Our target is the uncharacterized protein YDL144C from Saccharomyces cerevisiae: MSRILVIGAGGVGVITALSLWLKKESDVSLVVRSDYDRVLKHGYTIESCDYGRLEGWRPHHIYSSVEDAASAADNQGYNYIVVTTKNIIDGPVNSRVSNIIRPVLEKNKELHGPQLTTHILLVQNGIDIEKEIWAEFPREQYRYTVLSGIQLIGSTKIGSGHISQVGQDHLSCGAFDPQDAAAIQAANDFVRMYSNEGQNFVEFDPRVRYSRWKKLLYNAAINTSTALVGLDVPRCLEFGVNKKSTEIEVFHPAMREIIAIAASEGIIIEEEFITMFTEITRKKVFKPSMCVDCEKGQLMELEVILGNPIRIAKRNGVATPTLSILYNLLVLVQAKLKERKGLLKFDEKTATLVDE

We start from this nanobody: EVQLVESGGGLVKPGGSLRLSCAASGRPFSSYAAAWFRQAPGKEREFVSVISSGGSTVYADSVKGRFTISRDNAKNSLYLQMNSLRAEDTAVYYCAAKYSLTYHWGQYDYWGQGTLVTVSS

Co-folded model of the target and the binder:
Amino acid sequence: MSRILVIGAGGVGVITALSLWLKKESDVSLVVRSDYDRVLKHGYTIESCDYGRLEGWRPHHIYSSVEDAASAADNQGYNYIVVTTKNIIDGPVNSRVSNIIRPVLEKNKELHGPQLTTHILLVQNGIDIEKEIWAEFPREQYRYTVLSGIQLIGSTKIGSGHISQVGQDHLSCGAFDPQDAAAIQAANDFVRMYSNEGQNFVEFDPRVRYSRWKKLLYNAAINTSTALVGLDVPRCLEFGVNKKSTEIEVFHPAMREIIAIAASEGIIIEEEFITMFTEITRKKVFKPSMCVDCEKGQLMELEVILGNPIRIAKRNGVATPTLSILYNLLVLVQAKLKERKGLLKFDEKTATLVDE
Amino acid sequence: EVQLVESGGGLVKPGGSLRLSCAASGRPFSSYAAAWFRQAPGKEREFVSVISSGGSTVYADSVKGRFTISRDNAKNSLYLQMNSLRAEDTAVYYCAAKYSLTYHWGQYDYWGQGTLVTVSS
Repeated sequence: MSRILVIGAGGVGVITALSLWLKKESDVSLVVRSDYDRVLKHGYTIESCDYGRLEGWRPHHIYSSVEDAASAADNQGYNYIVVTTKNIIDGPVNSRVSNIIRPVLEKNKELHGPQLTTHILLVQNGIDIEKEIWAEFPREQYRYTVLSGIQLIGSTKIGSGHISQVGQDHLSCGAFDPQDAAAIQAANDFVRMYSNEGQNFVEFDPRVRYSRWKKLLYNAAINTSTALVGLDVPRCLEFGVNKKSTEIEVFHPAMREIIAIAASEGIIIEEEFITMFTEITRKKVFKPSMCVDCEKGQLMELEVILGNPIRIAKRNGVATPTLSILYNLLVLVQAKLKERKGLLKFDEKTATLVDE
Repeated sequence: EVQLVESGGGLVKPGGSLRLSCAASGRPFSSYAAAWFRQAPGKEREFVSVISSGGSTVYADSVKGRFTISRDNAKNSLYLQMNSLRAEDTAVYYCAAKYSLTYHWGQYDYWGQGTLVTVSS
């Protein structure tokens, strides 16, 4: 029986823990920061289009922090670490994925040495998100694999301990390194443990980098644009000049630049996806996740969605005029959010940034 | 283990055409995505075009509609047909290949030595 630690108790994390728990093949632990006391006492209320209504639900274990999960007296080591948090690499150091997971990796090594391989599943947006893990945890000192989870789900925390899932759960899971047999096996095992026949859709992804670059067409063009202007997708399309300029002058050029960057890395994305991603939410009055994060005053996943692809483009000689404008404007929006959170200070007397 | 050798470069007048070839040896080319890059004197290398193992193509905006990439897997060869050439197309052209199922940090695995294309009156 696999021991699974889910980190992040937003709408995605809770439904991930629930799906694993329902399968009855896993020992499921969840890190529940701010809601810990509420969930300990009353459990979750979950209203799910896939799994039905649950009252008072808990996974097998809950913890108020990753450190507590790692140091628990009955911890026998975790086979899987599932990270569902936002990846804000330009944010506080303690929000870095490597720092979040380090207590568990150290405890697994203490308990089992080389006998336990830790499978790290990143259910986060963006590209090059695995690089931090490989840079921070040398393979001669740690036994792990890195897996990719692309989850398409409409799940939201609507109150303390209350989750509403209105969009069906669809997960694609695969290995970042397609030559790592242990990672491939771990991804296939996770698909089996997550699958609830007829209630969700979960599949093995044999081409993780392709899938992430493809999803980036939407994230880098539409998430970013909607976040910049604070509009849902239909409004962005309808408010354009002649109801066309947003898609013709912003969305499509940004997506073509992503296709060119991916191609410069040897990953070929079909141009048909430009139309598909432009149309998939044209008639759906909702705001993509980056826009929602910005409106809640939360930092955006700016670097893994725009910063990383632009850095690749510069290295490979690919022009990115549209992405660069979006990125540089969103850098200002991110700075504004940081200032409001006290992470950045501007001295109005000198008109300069105060260094910490 | 793949070796790539470019040929077909030369001097051509503006508006002219040229066809570059890249011969691959060592392993079957059919499993590789294959690409053309170019580098003008004093500039950084830039992406031109790629063709997947399955035949799908992508072009840089600067060459779209003028250049056509193609492959012949039976001959282990990659081609670049360059039409309506301009002075700014002057560069050393490089053939590159990447095993389409192999995970590597960022880059094409194999590169040729380059062939010079000069577009001048």

The site we will look at is built from helices and their neighbouring loops. It offers nonpolar side chains such as I259, A263 and I268, acidic ones such as E130, E265 and E270, and basic ones such as K131 and R209.

Numbering runs sequentially along each chain, with no antibody scheme. The binder has 121 residues, and every target residue we meet has a higher number. All the structures and binding effects here come from computation, and none has been measured.

The starting nanobody has no reliable predicted position on the target. It is our first working design, meaning the best so far, on which each new design is built and against which it is judged.

## Design 1: positions 56 and 101

We begin with S56→Y + L101→Y, and predicted binding stays just as poor. These mutations put large aromatic rings into two binding loops, CDR2 and CDR3. Tyrosine can both pack and form hydrogen bonds, but neither version settles convincingly on the target. We keep the starting sequence.

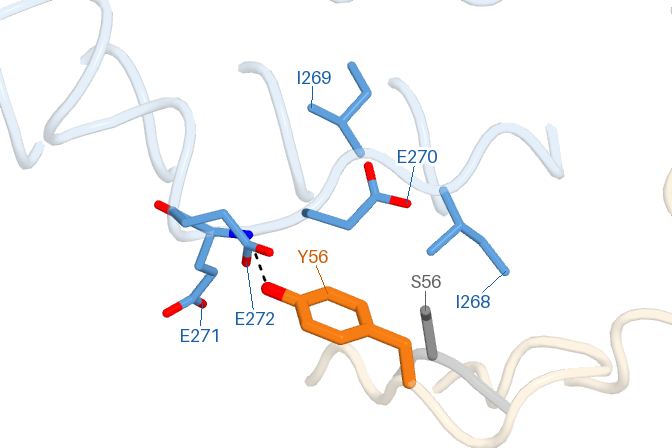
Here is S56→Y near target I268, E270 and E272, with the old side chain in gray, the new one in orange and target residues in blue. These views use one predicted model apiece and draw its polar contacts as dashes; the text counts only contacts that most of the models share.

## Design 2: positions 50, 52 and 105

Engineered into the working design, V50→L + S52→M + W105→R leaves modelled binding equally weak. CDR2 gains nonpolar bulk, while CDR3 trades an aromatic side chain for a positive charge. The placement is still too uncertain for us to read contacts, and these mutations are dropped.

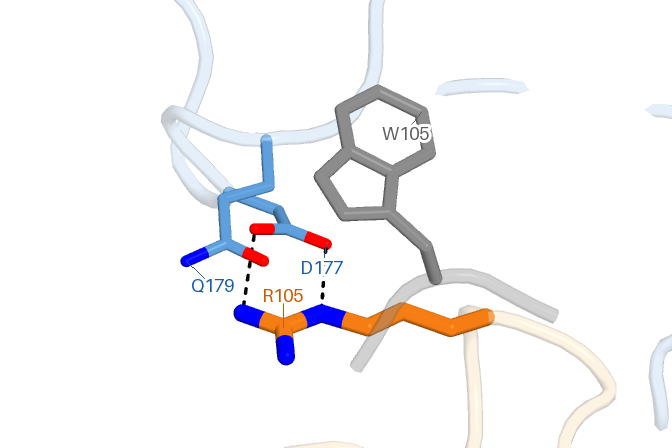
W105→R appears with target D177 and Q179, with the old binder laid onto the new pose.

## Design 3: positions 50, 58 and 105

With V50→A + V58→T + W105→Y applied, binding is expected to remain just as poor. Position 50 shrinks, position 58 gains a hydroxyl, and position 105 takes a smaller, more polar aromatic. There is still no dependable interface. This nevertheless becomes the working design, so all three mutations go forward without evidence of a benefit.

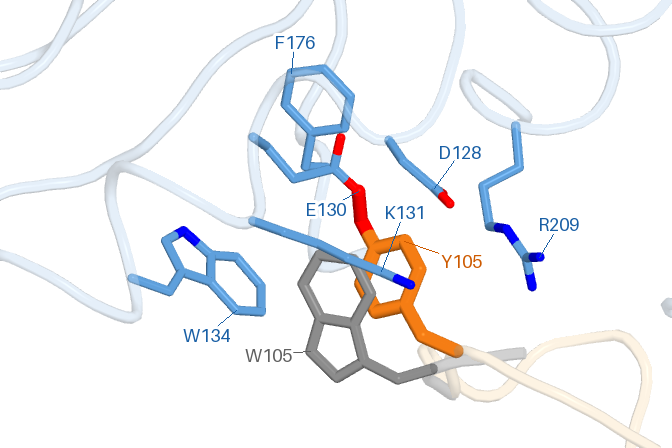
W105→Y is shown among target E130, K131, W134 and R209.

## Design 4: positions 101 and 105

In our computational screen, L101→P + Y105→W is predicted to leave binding as weak as before. Proline restricts the CDR3 backbone, and tryptophan restores the original side chain at 105. The pair yields no trustworthy placement, and the working design stands.

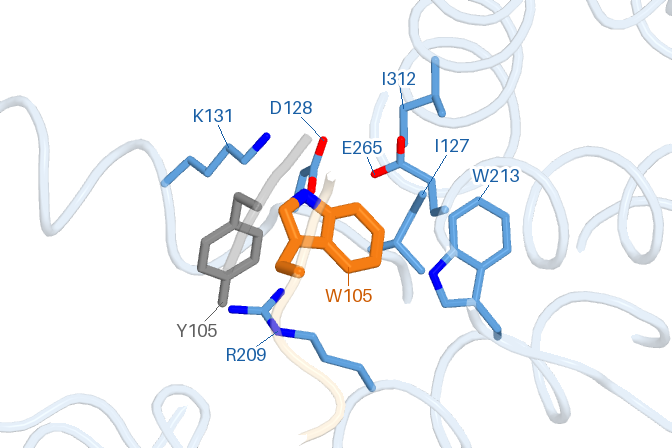
Y105→W is shown with target D128, K131, R209 and W213.

## Design 5: positions 105 and 107

Next comes Y105→W + Q107→H, and computed binding holds at the same poor level. This time the tryptophan is accompanied by a histidine ring in place of a flexible amide. We cannot say with confidence what either touches, and neither is kept.

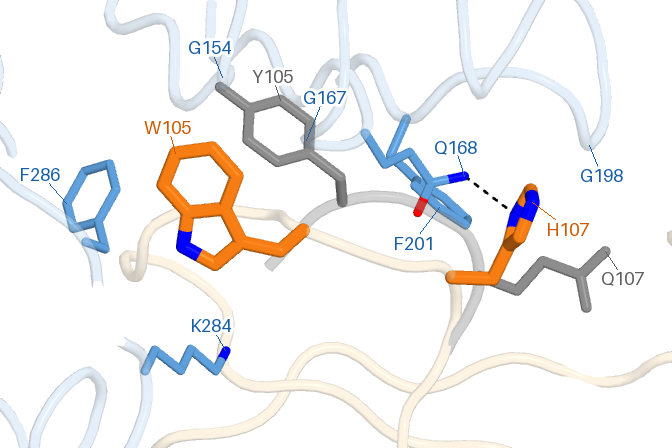
Y105→W + Q107→H appears with target Q168, F201, K284 and F286, with the old binder superimposed on the new pose.

## Design 6: positions 50, 58 and 105

Built into the working design, A50→T + T58→I + Y105→W leaves predicted binding no better and no worse. Threonine adds a small polar branch, while isoleucine and tryptophan add nonpolar surface. The nanobody still lacks a well-defined seat, so we stay with design 3.

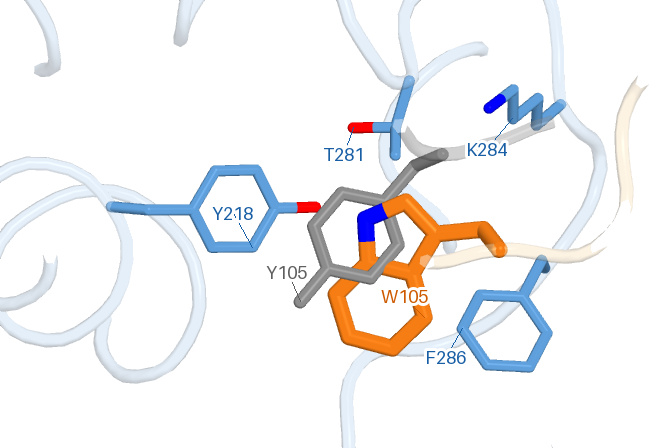
Y105→W appears with target Y218, T281, K284 and F286, with the old binder laid onto the new pose.

## Design 7: positions 56, 58 and 101

With S56→R + T58→V + L101→K applied, predicted binding is greatly enhanced. Where there was no reliable pose, we now have contacts to read. In CDR2, R56 lies against target E270 and forms a salt bridge with it. V58 nestles against target I259, A263 and I268, a nonpolar patch that plausibly suits valine's methyl group better than threonine's hydroxyl. K101 makes no consistent contact.

A charge pair beside a hydrophobic contact is a reasonable explanation, although we cannot divide the credit. Notice that the starting nanobody already had V58, so that valine was not sufficient there. All three mutations go forward.

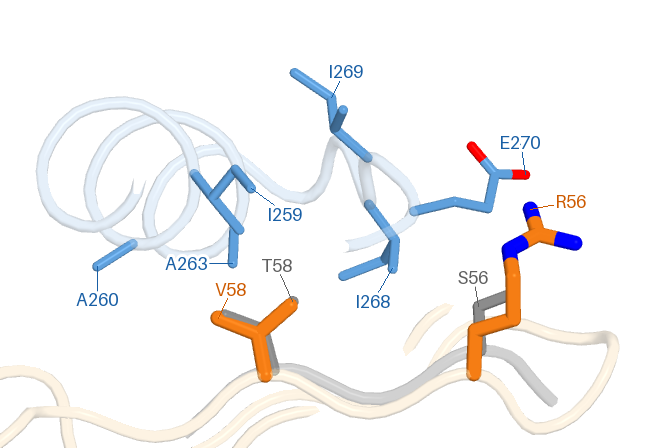
T58→V + S56→R is shown with target I259, A263, I268 and E270.

## Design 8: positions 27, 28, 100, 104 and 105

In our screen, R27→F + P28→T + S100→P + H104→N + Y105→E is predicted to strengthen binding. Positions 27 and 28 in CDR1 and 100 in CDR3 have no stable target contact before or after. H104 had a backbone hydrogen bond with target R209, which N104 only grazes. Y105 hydrogen-bonded to target E130 and rested against E130, K131 and W134, whereas E105 forms a salt bridge with K131. Elsewhere, R56 loses its bridge to E270.

So the design improves while giving up several interactions. The new charge pair may compensate, or the proline changes may favor useful loop shapes. The whole set enters the working design.

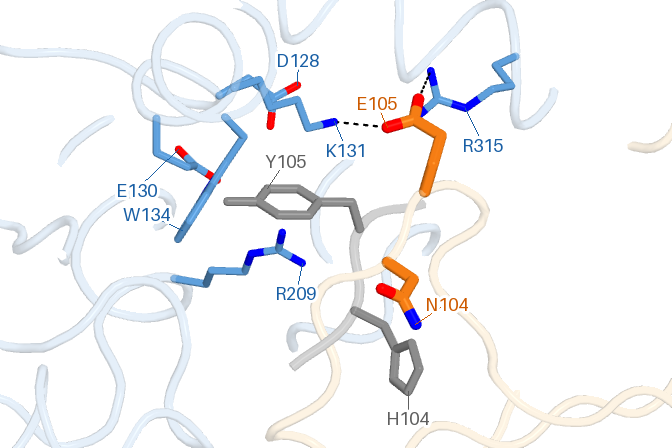
Y105→E + H104→N is shown with target E130, K131, W134 and R209.

## Design 9: positions 105 and 107

Now consider E105→W + Q107→E: modelled binding worsens sharply. The salt bridge to target K131 disappears, and W105 merely brushes E130, W134, R209 and E265. Q107 had packed against target E265, but E107 finds no steady partner.

We may be paying both for a lost charge pair and for bringing an acid toward another acid. Both mutations are discarded.

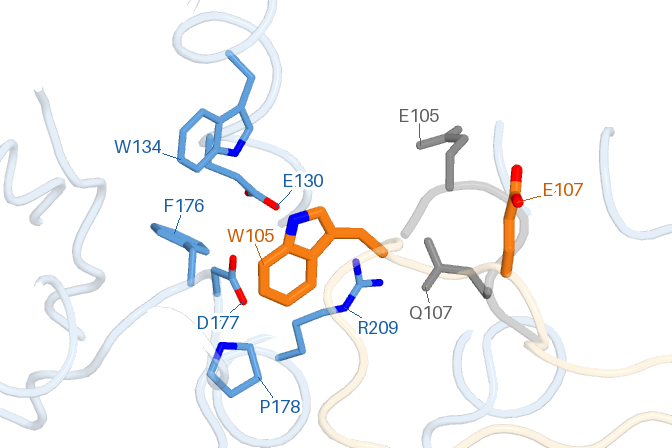
E105→W + Q107→E appears with target E130, W134, F176 and R209, with the old binder overlaid on the new pose.

## Design 10: positions 104, 105 and 106

Introduced into the working design, N104→R + E105→W + G106→H greatly loosens predicted binding. Position 104 loses its faint contact with target R209, perhaps because two arginines repel. W105 packs against target W134 in place of the K131 salt bridge. H106 just reaches target E265, where glycine had no lasting contact.

Binder F47 also gains packing against A260, and binder K98 against E265. More touching, you see, need not mean a better design. We keep design 8.

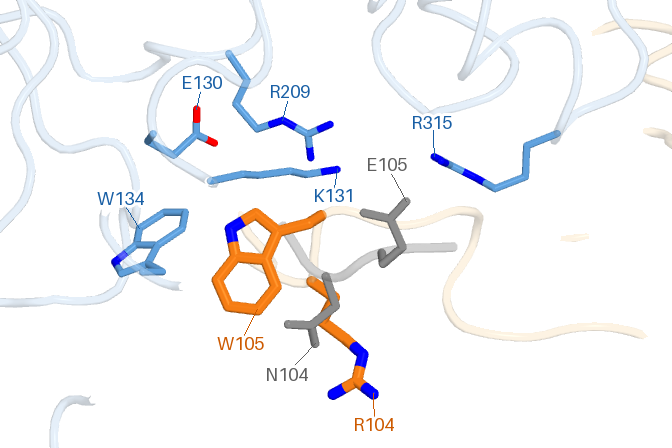
E105→W + N104→R is shown with target K131, W134, R209 and R315.

## Design 11: positions 101 and 105

With K101→Y + E105→W applied, binding is expected to be much reduced. In the working design, K101 skims target P178 and Q179, and E105 pairs with K131. With both charges replaced by aromatics, the nanobody no longer has a credible pose, so there are no new contacts to explain the result. The pair is dropped.

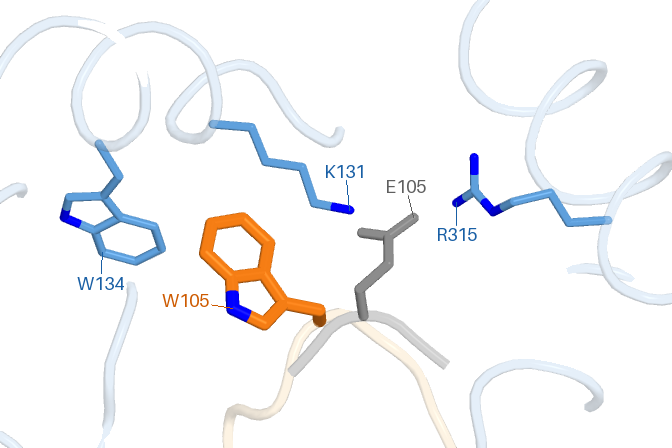
E105→W is shown with target K131, W134 and R315.

## Design 12: positions 101 and 105 again

In our screen, K101→R + E105→W is predicted to weaken binding severely. R101 keeps the positive charge and remains peripheral, grazing target P178, P206 and R207 where lysine grazed P178 and Q179. W105 lies against target K131 and W134 but cannot form the salt bridge.

Because the change at 101 is conservative, suspicion falls on the loss of glutamate, although that mutation is not tested alone. The working design is unchanged.

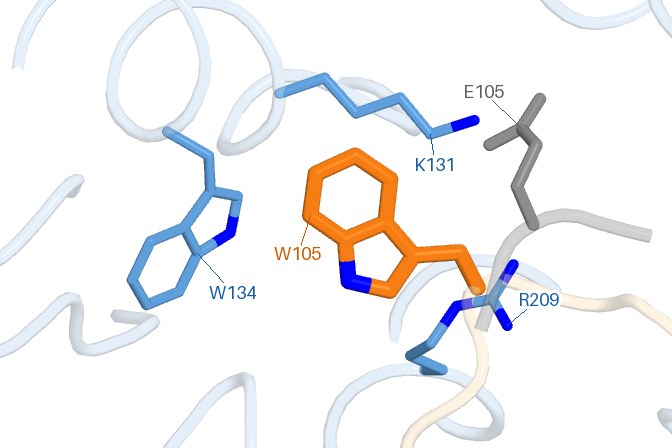
E105→W appears with target K131, W134 and R209, with the old binder laid onto the new pose.

## Design 13: position 33

Here the mutation is A33→V, and predicted binding improves. In CDR1, alanine only just reached target G266. Valine packs against both G266 and I268.

With a single mutation, we can assign the credit. The likely reason is that two extra methyl groups fill space beside the target glycine and extend the nonpolar contact around I268. V33 goes forward.

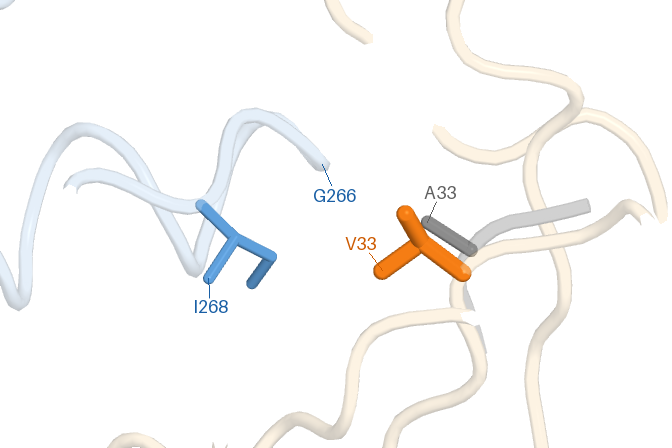
A33→V is shown beside target G266 and I268.

## Design 14: positions 31, 33 and 105

Engineered into the working design, S31→D + V33→A + E105→R loosens computed binding. Position 31 has no regular target contact either way. A33 gives up I268 and retains only a light touch on G266, undoing the gain we just saw. E105 packed against target K131, while R105 hardly meets it, as we might expect of two positive side chains. We keep none of these.

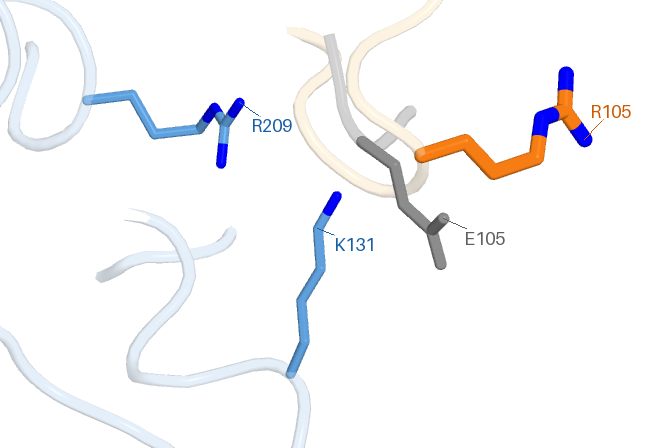
E105→R is shown with target K131 and R209.

## Design 15: positions 33, 104 and 105

With V33→A + N104→D + E105→W applied, predicted binding falls steeply. Again, A33 loses the packing against G266 and I268. D104 gains a backbone hydrogen bond with target R209 and packs against I267, where N104 had no steady partner. W105 keeps contact with K131 and adds W134.

The effects also spread: binder R56 loses a salt bridge it has with E272 in the working design, and binder Y103 shifts its packing from R209 to P178. The local gains apparently cannot offset the losses, and design 13 stands.

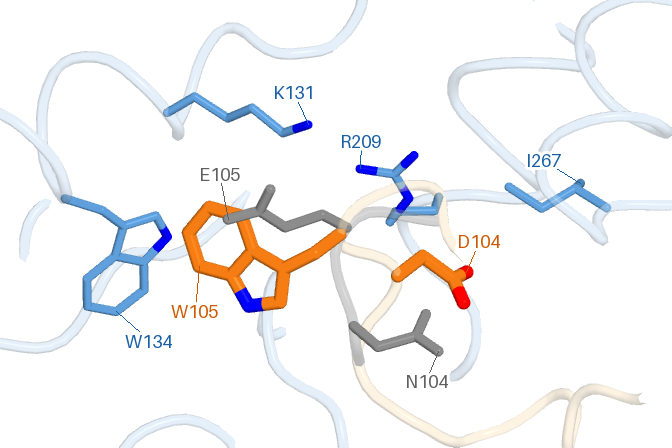
E105→W + N104→D is shown with target K131, W134, R209 and I267.

## Design 16: positions 99 and 106

In our screen, Y99→N + G106→Y is predicted to leave binding about the same. Neither residue at 99 engages the target consistently. G106 brushed target R209 and E265, and tyrosine, for all its size, finds no stable contact. Binder T102 gains packing against Q179 while binder Y108 loses it against S264, which may roughly balance. The mutations are not retained.

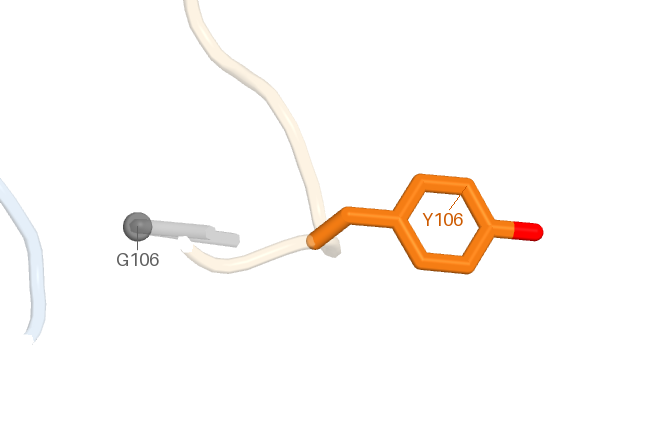
G106→Y appears with the old binder laid onto the new pose and no target residue near enough to draw.

## Design 17: positions 106 and 108

We turn to G106→H + Y108→W, and modelled binding improves. In place of glycine's glancing contacts, H106 hydrogen-bonds to target D128 and E265 and packs against E265, I312 and R315. W108 covers S264, E265 and G266 as tyrosine did, but its hydrogen bond moves from the target backbone at A263 to that at S264. Binder K98 trades packing against G266 for a hydrogen bond to the backbone of E265.

Histidine's compact, polar ring seems well suited to these acids. Remember, though, that H106 scarcely touched the target in design 10, so its value probably depends on its neighbours, and we cannot separate it from W108. Both are kept.

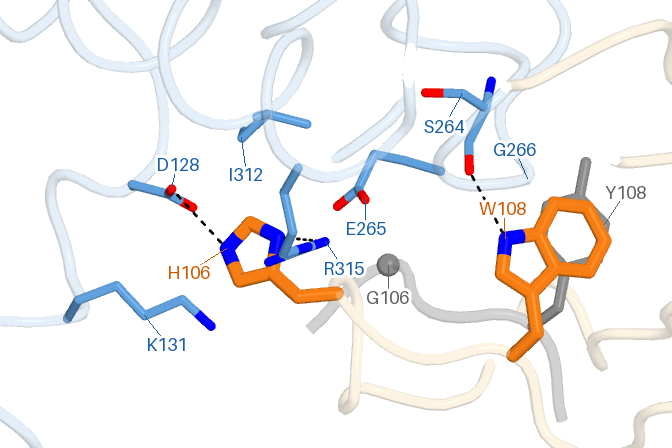
Y108→W + G106→H is shown with target D128, S264, E265, I312 and R315.

## What the target asks of a binder

Design 17 is the best overall, with a confidently modelled interface and far better predicted binding than the start: EVQLVESGGGLVKPGGSLRLSCAASGFTFSSYVAAWFRQAPGKEREFVSAISSGGRTVYADSVKGRFTISRDNAKNSLYLQMNSLRAEDTAVYYCAAKYPKTYNEHQWDYWGQGTLVTVSS

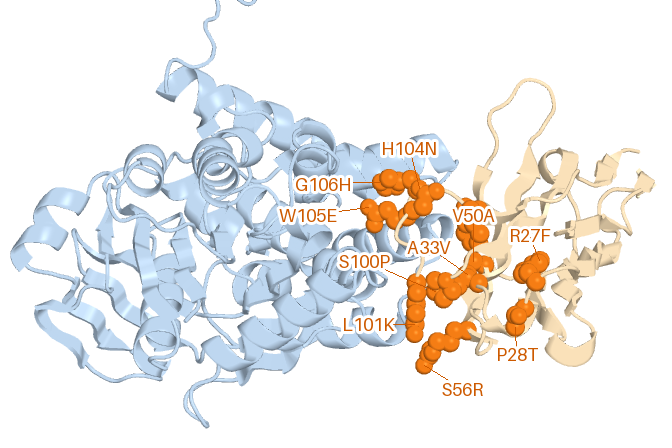
The whole final complex shows the target in pale blue and the binder in pale orange, with side chains that differ from the start as orange spheres.

The predictions favor compact nonpolar side chains around target I268. V33 covers G266 and I268, and is our only gain isolated by a single mutation. V58 meets I259, A263 and I268, with binder S52 also against I268.

Around that patch, they favor complementary charges: binder R56 with E270 and E272, K64 with E271, and E105 with K131. Some like charges appear tolerated, since E105 sits near D128 and E130, and K98 near R209.

They also favor rings that both pack and hydrogen-bond. In CDR3, Y103 bonds to E130 and W134, H106 to D128 and E265, and W108 to the backbone of S264. The framework takes part too: F47 rests against A263, S264 and V318, while its backbone bonds to those of N316 and G317.

Finally, the predictions argue against shrinking V33 or replacing E105 with tryptophan or arginine. Every design that gives up that glutamate fares worse, though always alongside other mutations. Arginine at 104 and glutamate at 107 are also suspect, on thinner evidence. What the models favor is a snug nonpolar fit around I268, matched charges at its edges, and bulk where it has a partner to meet.